Reading a minibinder interface on a DinB family protein

The starting design is a 70-residue minibinder that rests against a DinB family protein, mainly through its third helix and the loop that follows.

Target sequence: MIDIGYVRRMARYNAWQNASLYAAADTLSDDDRRRDRGAFFGSIHDTLAHLCWADRMWMSRWSDIEKAPYPPKEAGAHYTWEQLQAERTTLDARILRWADAMDAAWIGGRTTWFSGIKQRDVSEETWLLVTHLFNHQTHHRGQAHAMLTAAGTDPDETDIWLMPDRFINLSPQTA

Starting binder sequence: QTLQEILQSLSDEELAEMKKKAEELLANKEKLSPPEKEFLKSLYYVLEYDDDWFDGFGEEDLKFFKKYFM

Binder Y49 sits among the target's helices, while binder D50 meets the strand and loop spanning target W113 to I117. The binder's first two helices reach target loops around K118 and F40. All structures here are models, so read every effect on binding as a prediction, not a measurement.

Each step makes substitutions in the reference, the best binder so far, which is initially the starting design.

1. What happens with L26F in helix 2 and Y45F in helix 3? Predicted binding is essentially unchanged, and neither substitution is kept. F26 lies against target F40 as leucine does, and F45 retains tyrosine's contacts with target F41, H50, P72 and K73. This suggests that the ring at position 45 matters more than its hydroxyl.

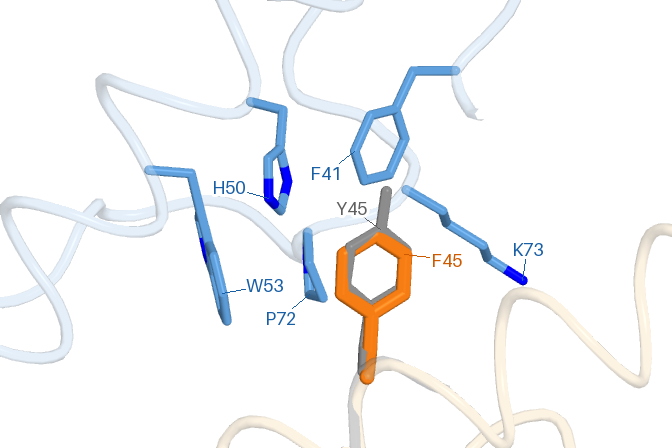
Y45F is shown with the old side chain in gray, the new one in orange, and target F41, H50, W53, P72 and K73 in blue. In every panel, a dashed line is a polar contact in that particular model; some don't hold up in repeat predictions, and the text doesn't count them.

2. How does E23P in helix 2 fare? Predicted binding is much weaker. E23 rests on target F40, but the proline variant has no reliable placement on the target. Proline lacks the backbone NH that helical hydrogen bonding requires, so it may distort the helix.

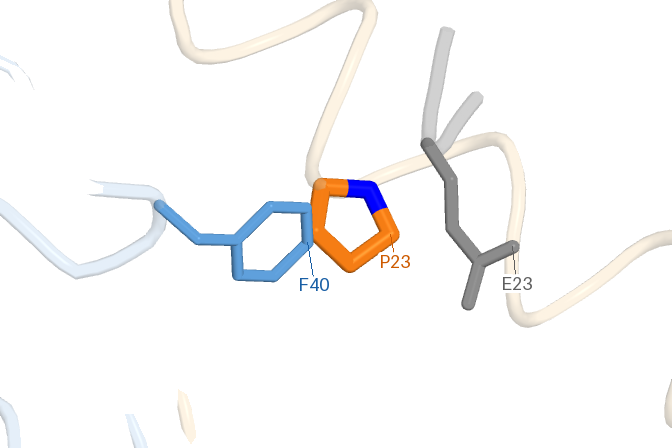
E23P is overlaid on the reference pose beside target F40.

3. What does S11I do in the loop between the first two helices? It is computed to be strongly unfavorable. Serine only grazes target K118, yet with isoleucine the binding mode becomes uncertain. So slight a contact cannot explain this; serine may instead cap the start of helix 2 with its hydroxyl.

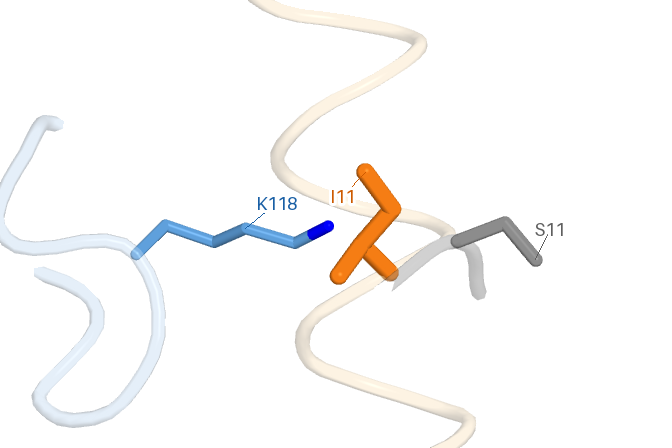
S11I is overlaid on the reference pose near target K118.

4. What about S42W in helix 3? It is expected to reduce affinity. The small serine hardly reaches target K73, and the tryptophan variant yields no dependable model of the complex. The large ring may be awkward to accommodate here.

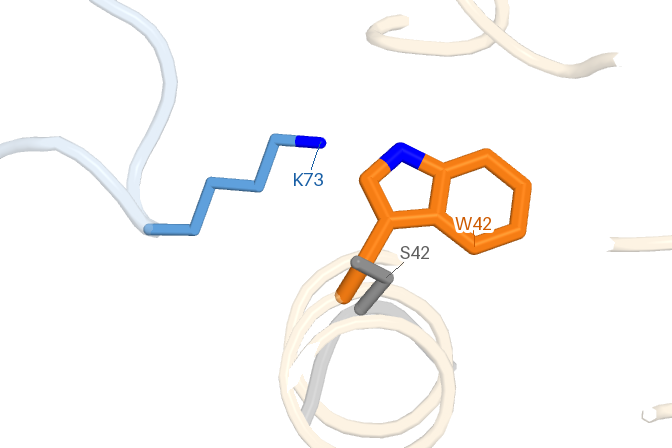
S42W appears beside target K73.

5. How does Y49H, at the end of helix 3, compare? Predicted binding is reduced. Tyrosine hydrogen-bonds to target H50 and H136 and nestles against target W53, A54, M57 and W58. Histidine keeps the bond to H136 and adds one to W58, but loses H50 and M57, while contacts elsewhere shift. The shorter, more polar side chain probably fills this pocket less well.

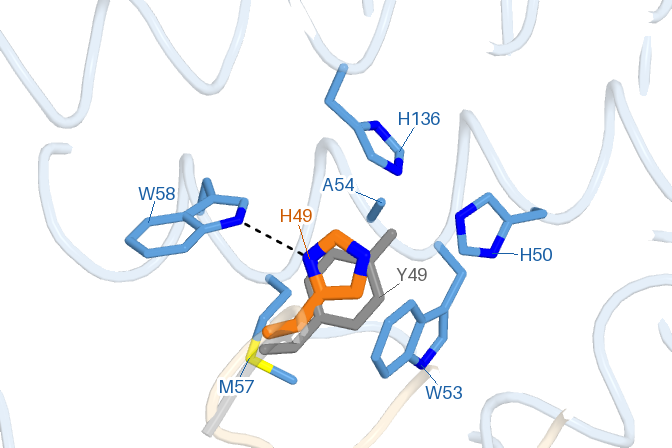
Y49H is shown among target H50, W53, A54, M57, W58 and H136.

6. What follows from S11V in the first loop? The variant is far inferior by the score. Serine's faint contact with target K118 gives way to an uncertain pose. Valine, like isoleucine, is branched and has no hydroxyl, which fits the idea that S11 supports the binder's own shape.

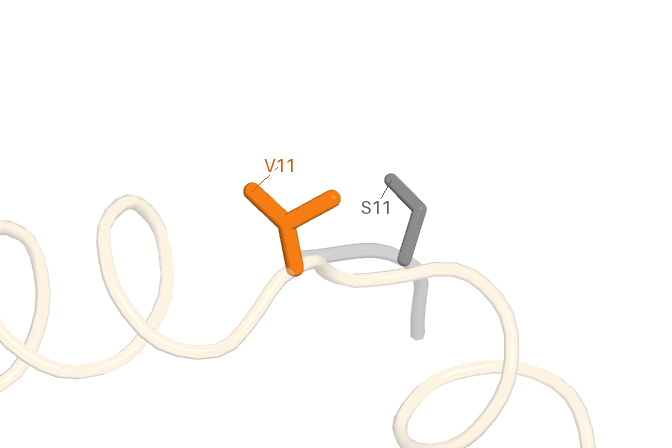
S11V is overlaid on the reference pose, with no target residue close enough to draw.

7. What if S42W is paired with L47I in the same helix? Predicted binding is weaker. W42 now leans on target P72 and K73, while position 47 still only brushes target I117. However, binder Q8 loses target K118 and binder L15 loses target I117, so the local gain may come at the expense of another patch.

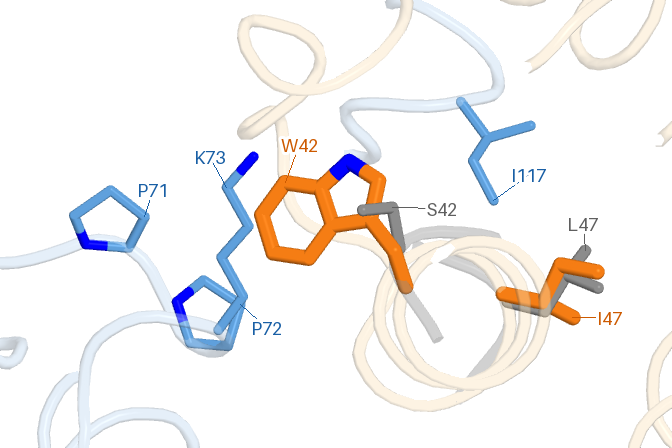
S42W and L47I appear with target P71, P72, K73 and I117.

8. How do E38Y and Y45L in helix 3 act together? They are expected to reduce affinity sharply. In the reference, E38 scarcely meets target K73, whereas Y45 lies among target F41, H50, P72 and K73. The variant cannot be placed with confidence. Losing the ring at 45 is a plausible cause, though neither substitution is tested alone.

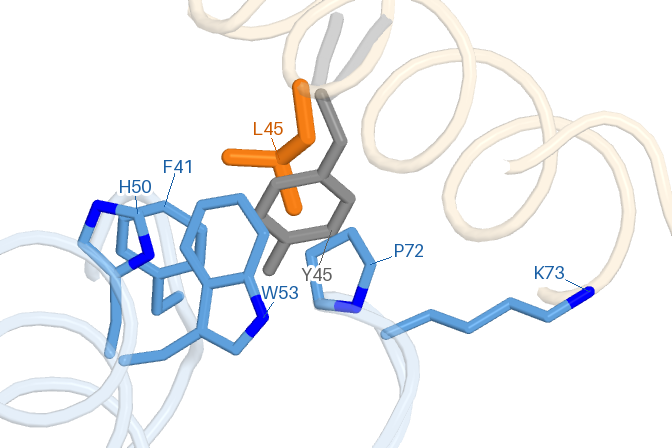
Y45L is shown with target F41, H50, W53, P72 and K73.

9. What comes of D12P in helix 2 with D50V just after helix 3? Predicted binding is greatly reduced, and no trustworthy pose emerges. D12 forms a salt bridge with target K118, and D50 hydrogen-bonds to target W113, S115 and the backbone of G116 and I117. Neither new side chain can make those polar interactions, so either could be responsible.

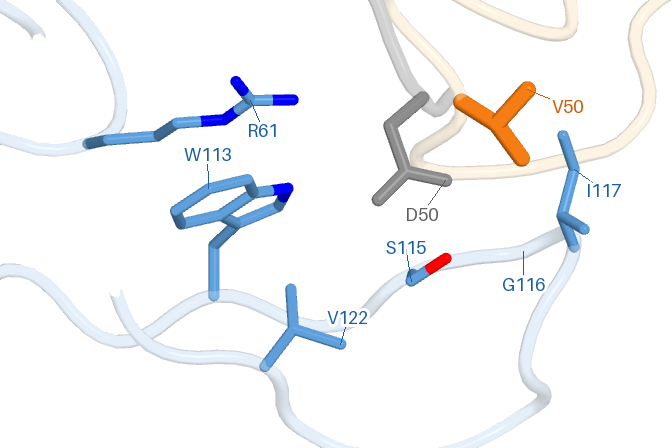
D50V appears among target R61, W113, S115, G116, I117 and V122.

10. What is the effect of Q8W in helix 1 with S42E in helix 3? The pair is computed to be highly unfavorable. Q8 hydrogen-bonds to the backbone of target K118 and lies along K118 and Q119, while S42 is marginal to the interface. The variant's placement is unresolved, so its contacts cannot show which substitution matters.

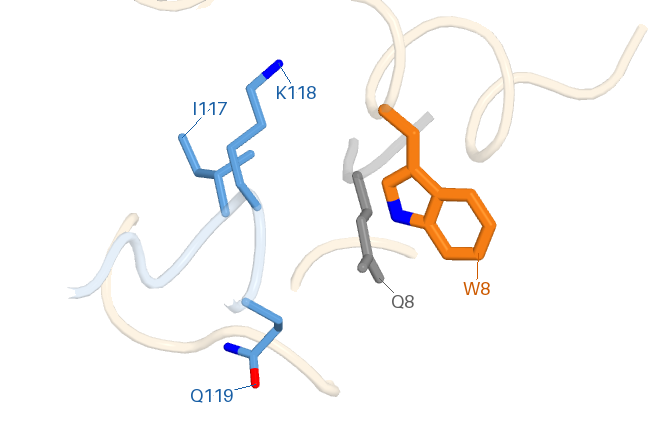
Q8W is overlaid on the reference pose near target I117, K118 and Q119.

11. How does D51F fare in the loop after helix 3? Predicted binding is improved, and this variant becomes the reference. Aspartate touches target M57 and forms a salt bridge with target K67. Phenylalanine gives up that bridge but settles against target W53, M57 and P72, and the binder's own W53 gains contact with target K73. An aromatic ring appears to suit this nonpolar patch better than a charge does.

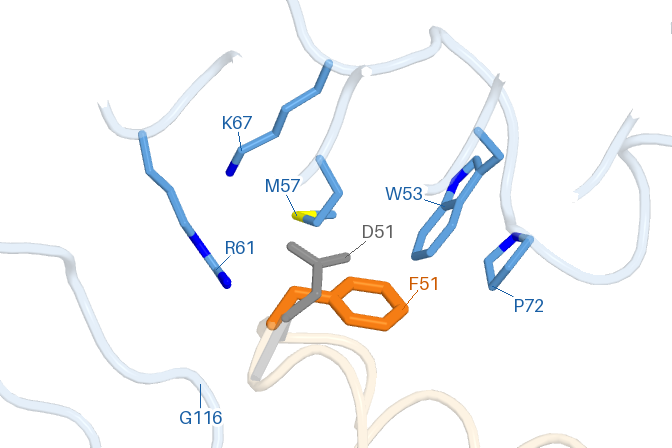
D51F is shown with target W53, M57, R61, K67, P72 and G116.

12. What happens with V46I in helix 3 and G56N in the following loop? Predicted binding is stronger, and both join F51 in the reference. The slightly larger I46 stays against target I117, and N56 hydrogen-bonds to target K73, where glycine has no lasting contact. Binder D52 gains a hydrogen bond to target Q119, although binder Q4, E23 and Y45 lose some packing. Either substitution, or both, could supply the benefit.

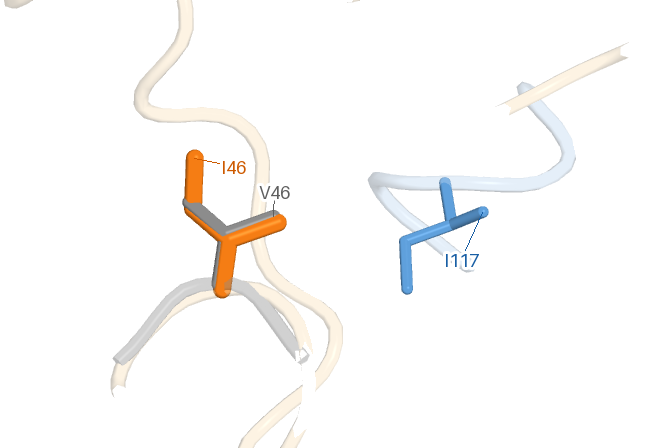
V46I appears beside target I117.

13. What does N56D do in that loop? It is inferior by the score, so N56 stays. A negative charge might seem a natural partner for target K73, yet aspartate loses the hydrogen bond and hardly meets the lysine. The neutral amide may fit better in a binder loop already rich in acidic residues.

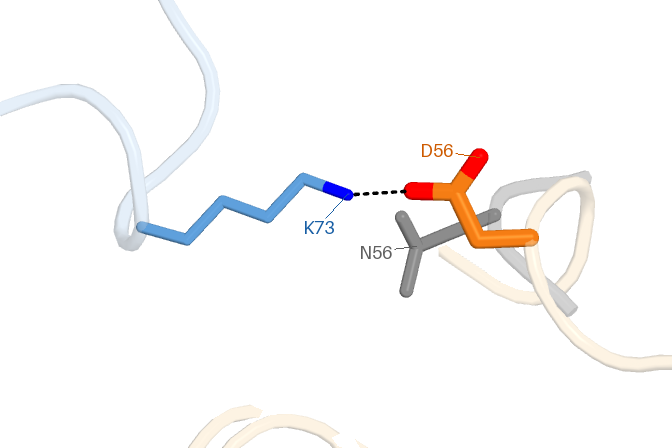
N56D appears beside target K73.

14. What about I46S in helix 3 with D50R in the loop? Predicted binding is far weaker. Serine all but loses target I117. Arginine reaches target W58 and H132 but abandons aspartate's hydrogen bonds to target S115, G116 and I117. The binder shifts, its Q8 losing target K118 and its E48 losing target H132. The new contacts apparently do not make up for the old ones.

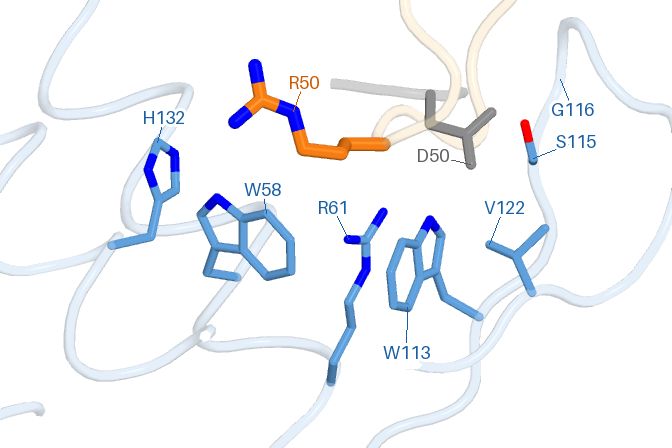
D50R is shown among target W58, R61, W113, S115, G116, V122 and H132.

15. How does I46Y in helix 3 combine with N56D? The combination is expected to reduce affinity substantially. Y46 keeps contact with target I117 and adds a hydrogen bond to the backbone of target G116, but binder positions 53 and 56 both lose target K73. The decline exceeds that of N56D alone, suggesting that tyrosine's bulk carries its own cost.

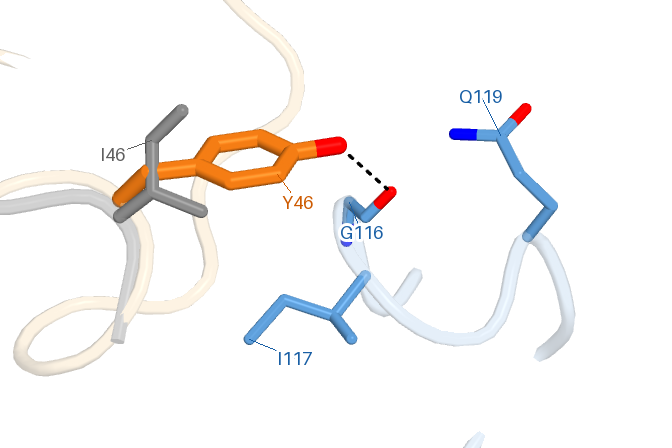
I46Y appears with target G116, I117 and Q119.

16. What follows from Y49D at the end of helix 3? It is computed to be very unfavorable. Tyrosine spans the pocket between target H50 and H136, whereas the aspartate variant finds no convincing pose. Together with Y49H, this suggests that the site favors a large aromatic side chain and copes poorly with a short, charged one.

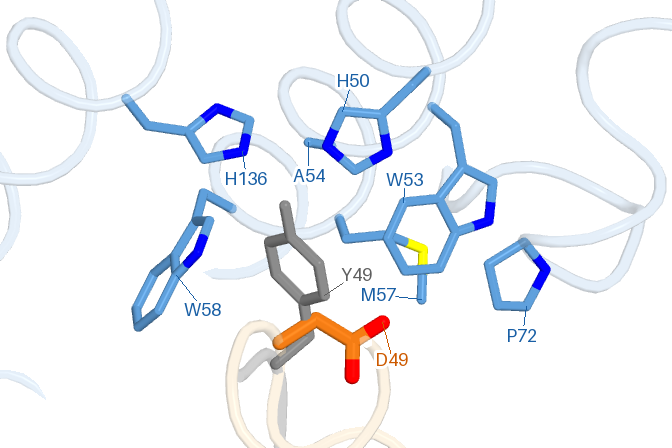
Y49D is shown among target H50, W53, A54, M57, W58, P72 and H136.

17. What comes of E38D in helix 3 with F54M in the following loop? Predicted binding is markedly reduced. D38 turns a glancing contact with target K73 into a salt bridge, and position 54 remains peripheral. Meanwhile binder K29, E48 and W53 lose contacts with target A39, H132 and K73, respectively. These scattered losses may outweigh the bridge and other gains, but cannot be assigned to one substitution.

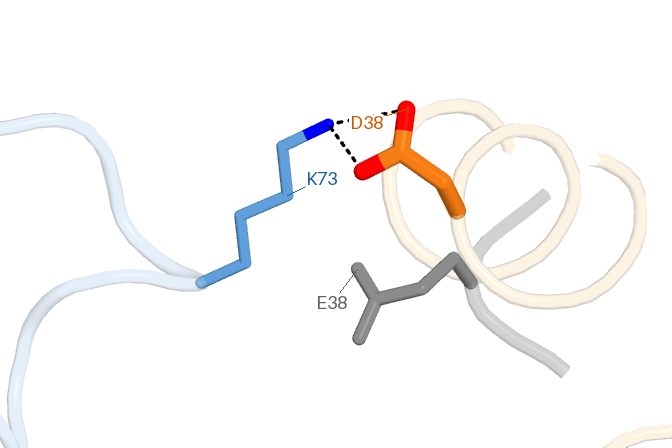
E38D appears beside target K73.

18. How do L7F and Q8H in helix 1 compare with the reference? The pair is far inferior by the score. Position 7 still only skims target I117. H8 keeps the hydrogen bond to the backbone of target K118 but lacks glutamine's packing against K118 and Q119. Farther away, binder W53 loses target P72 and K73, and binder N56 loses its bond to K73. The contacts do not show how the change travels that far.

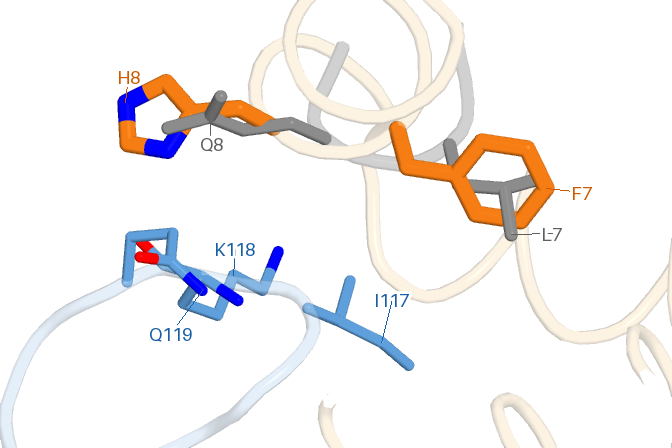
Q8H and L7F are shown with target I117, K118 and Q119.

The best design overall is the reference from step 12, carrying V46I, D51F and G56N. Its predicted binding is much stronger than that of the starting design, and its interface is modeled with confidence.

Final binder sequence: QTLQEILQSLSDEELAEMKKKAEELLANKEKLSPPEKEFLKSLYYILEYDFDWFDNFGEEDLKFFKKYFM

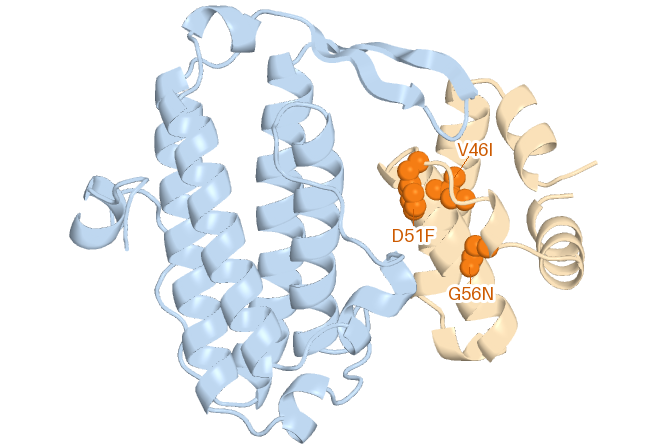
The whole final complex shows the target in pale blue and the binder in pale orange, with side chains that differ from the start as orange spheres.

What does this target want from a binder? The predictions favor an aromatic center: tyrosine at binder position 49 to reach target H50 and H136, phenylalanine at 51 against target W53, M57 and P72, and tyrosine or phenylalanine at 45. Beside it, they favor aspartate at 50 for hydrogen bonds along target W113 to I117, and a compact hydrophobic residue such as isoleucine at 46. At the edges, the best model has binder N56 meeting target K73, binder Q8 and D12 holding target K118, and binder E48 bonded to target H132.

The predictions argue against proline within helix 2, branched hydrophobic residues at 11, tryptophan at 42, smaller polar residues at 49 and aspartate at 56. They also disfavor variants with serine or tyrosine at 46, or valine or arginine at 50, though these appear only in paired substitutions. Weigh any new contact against what the rest of the modeled interface gives up.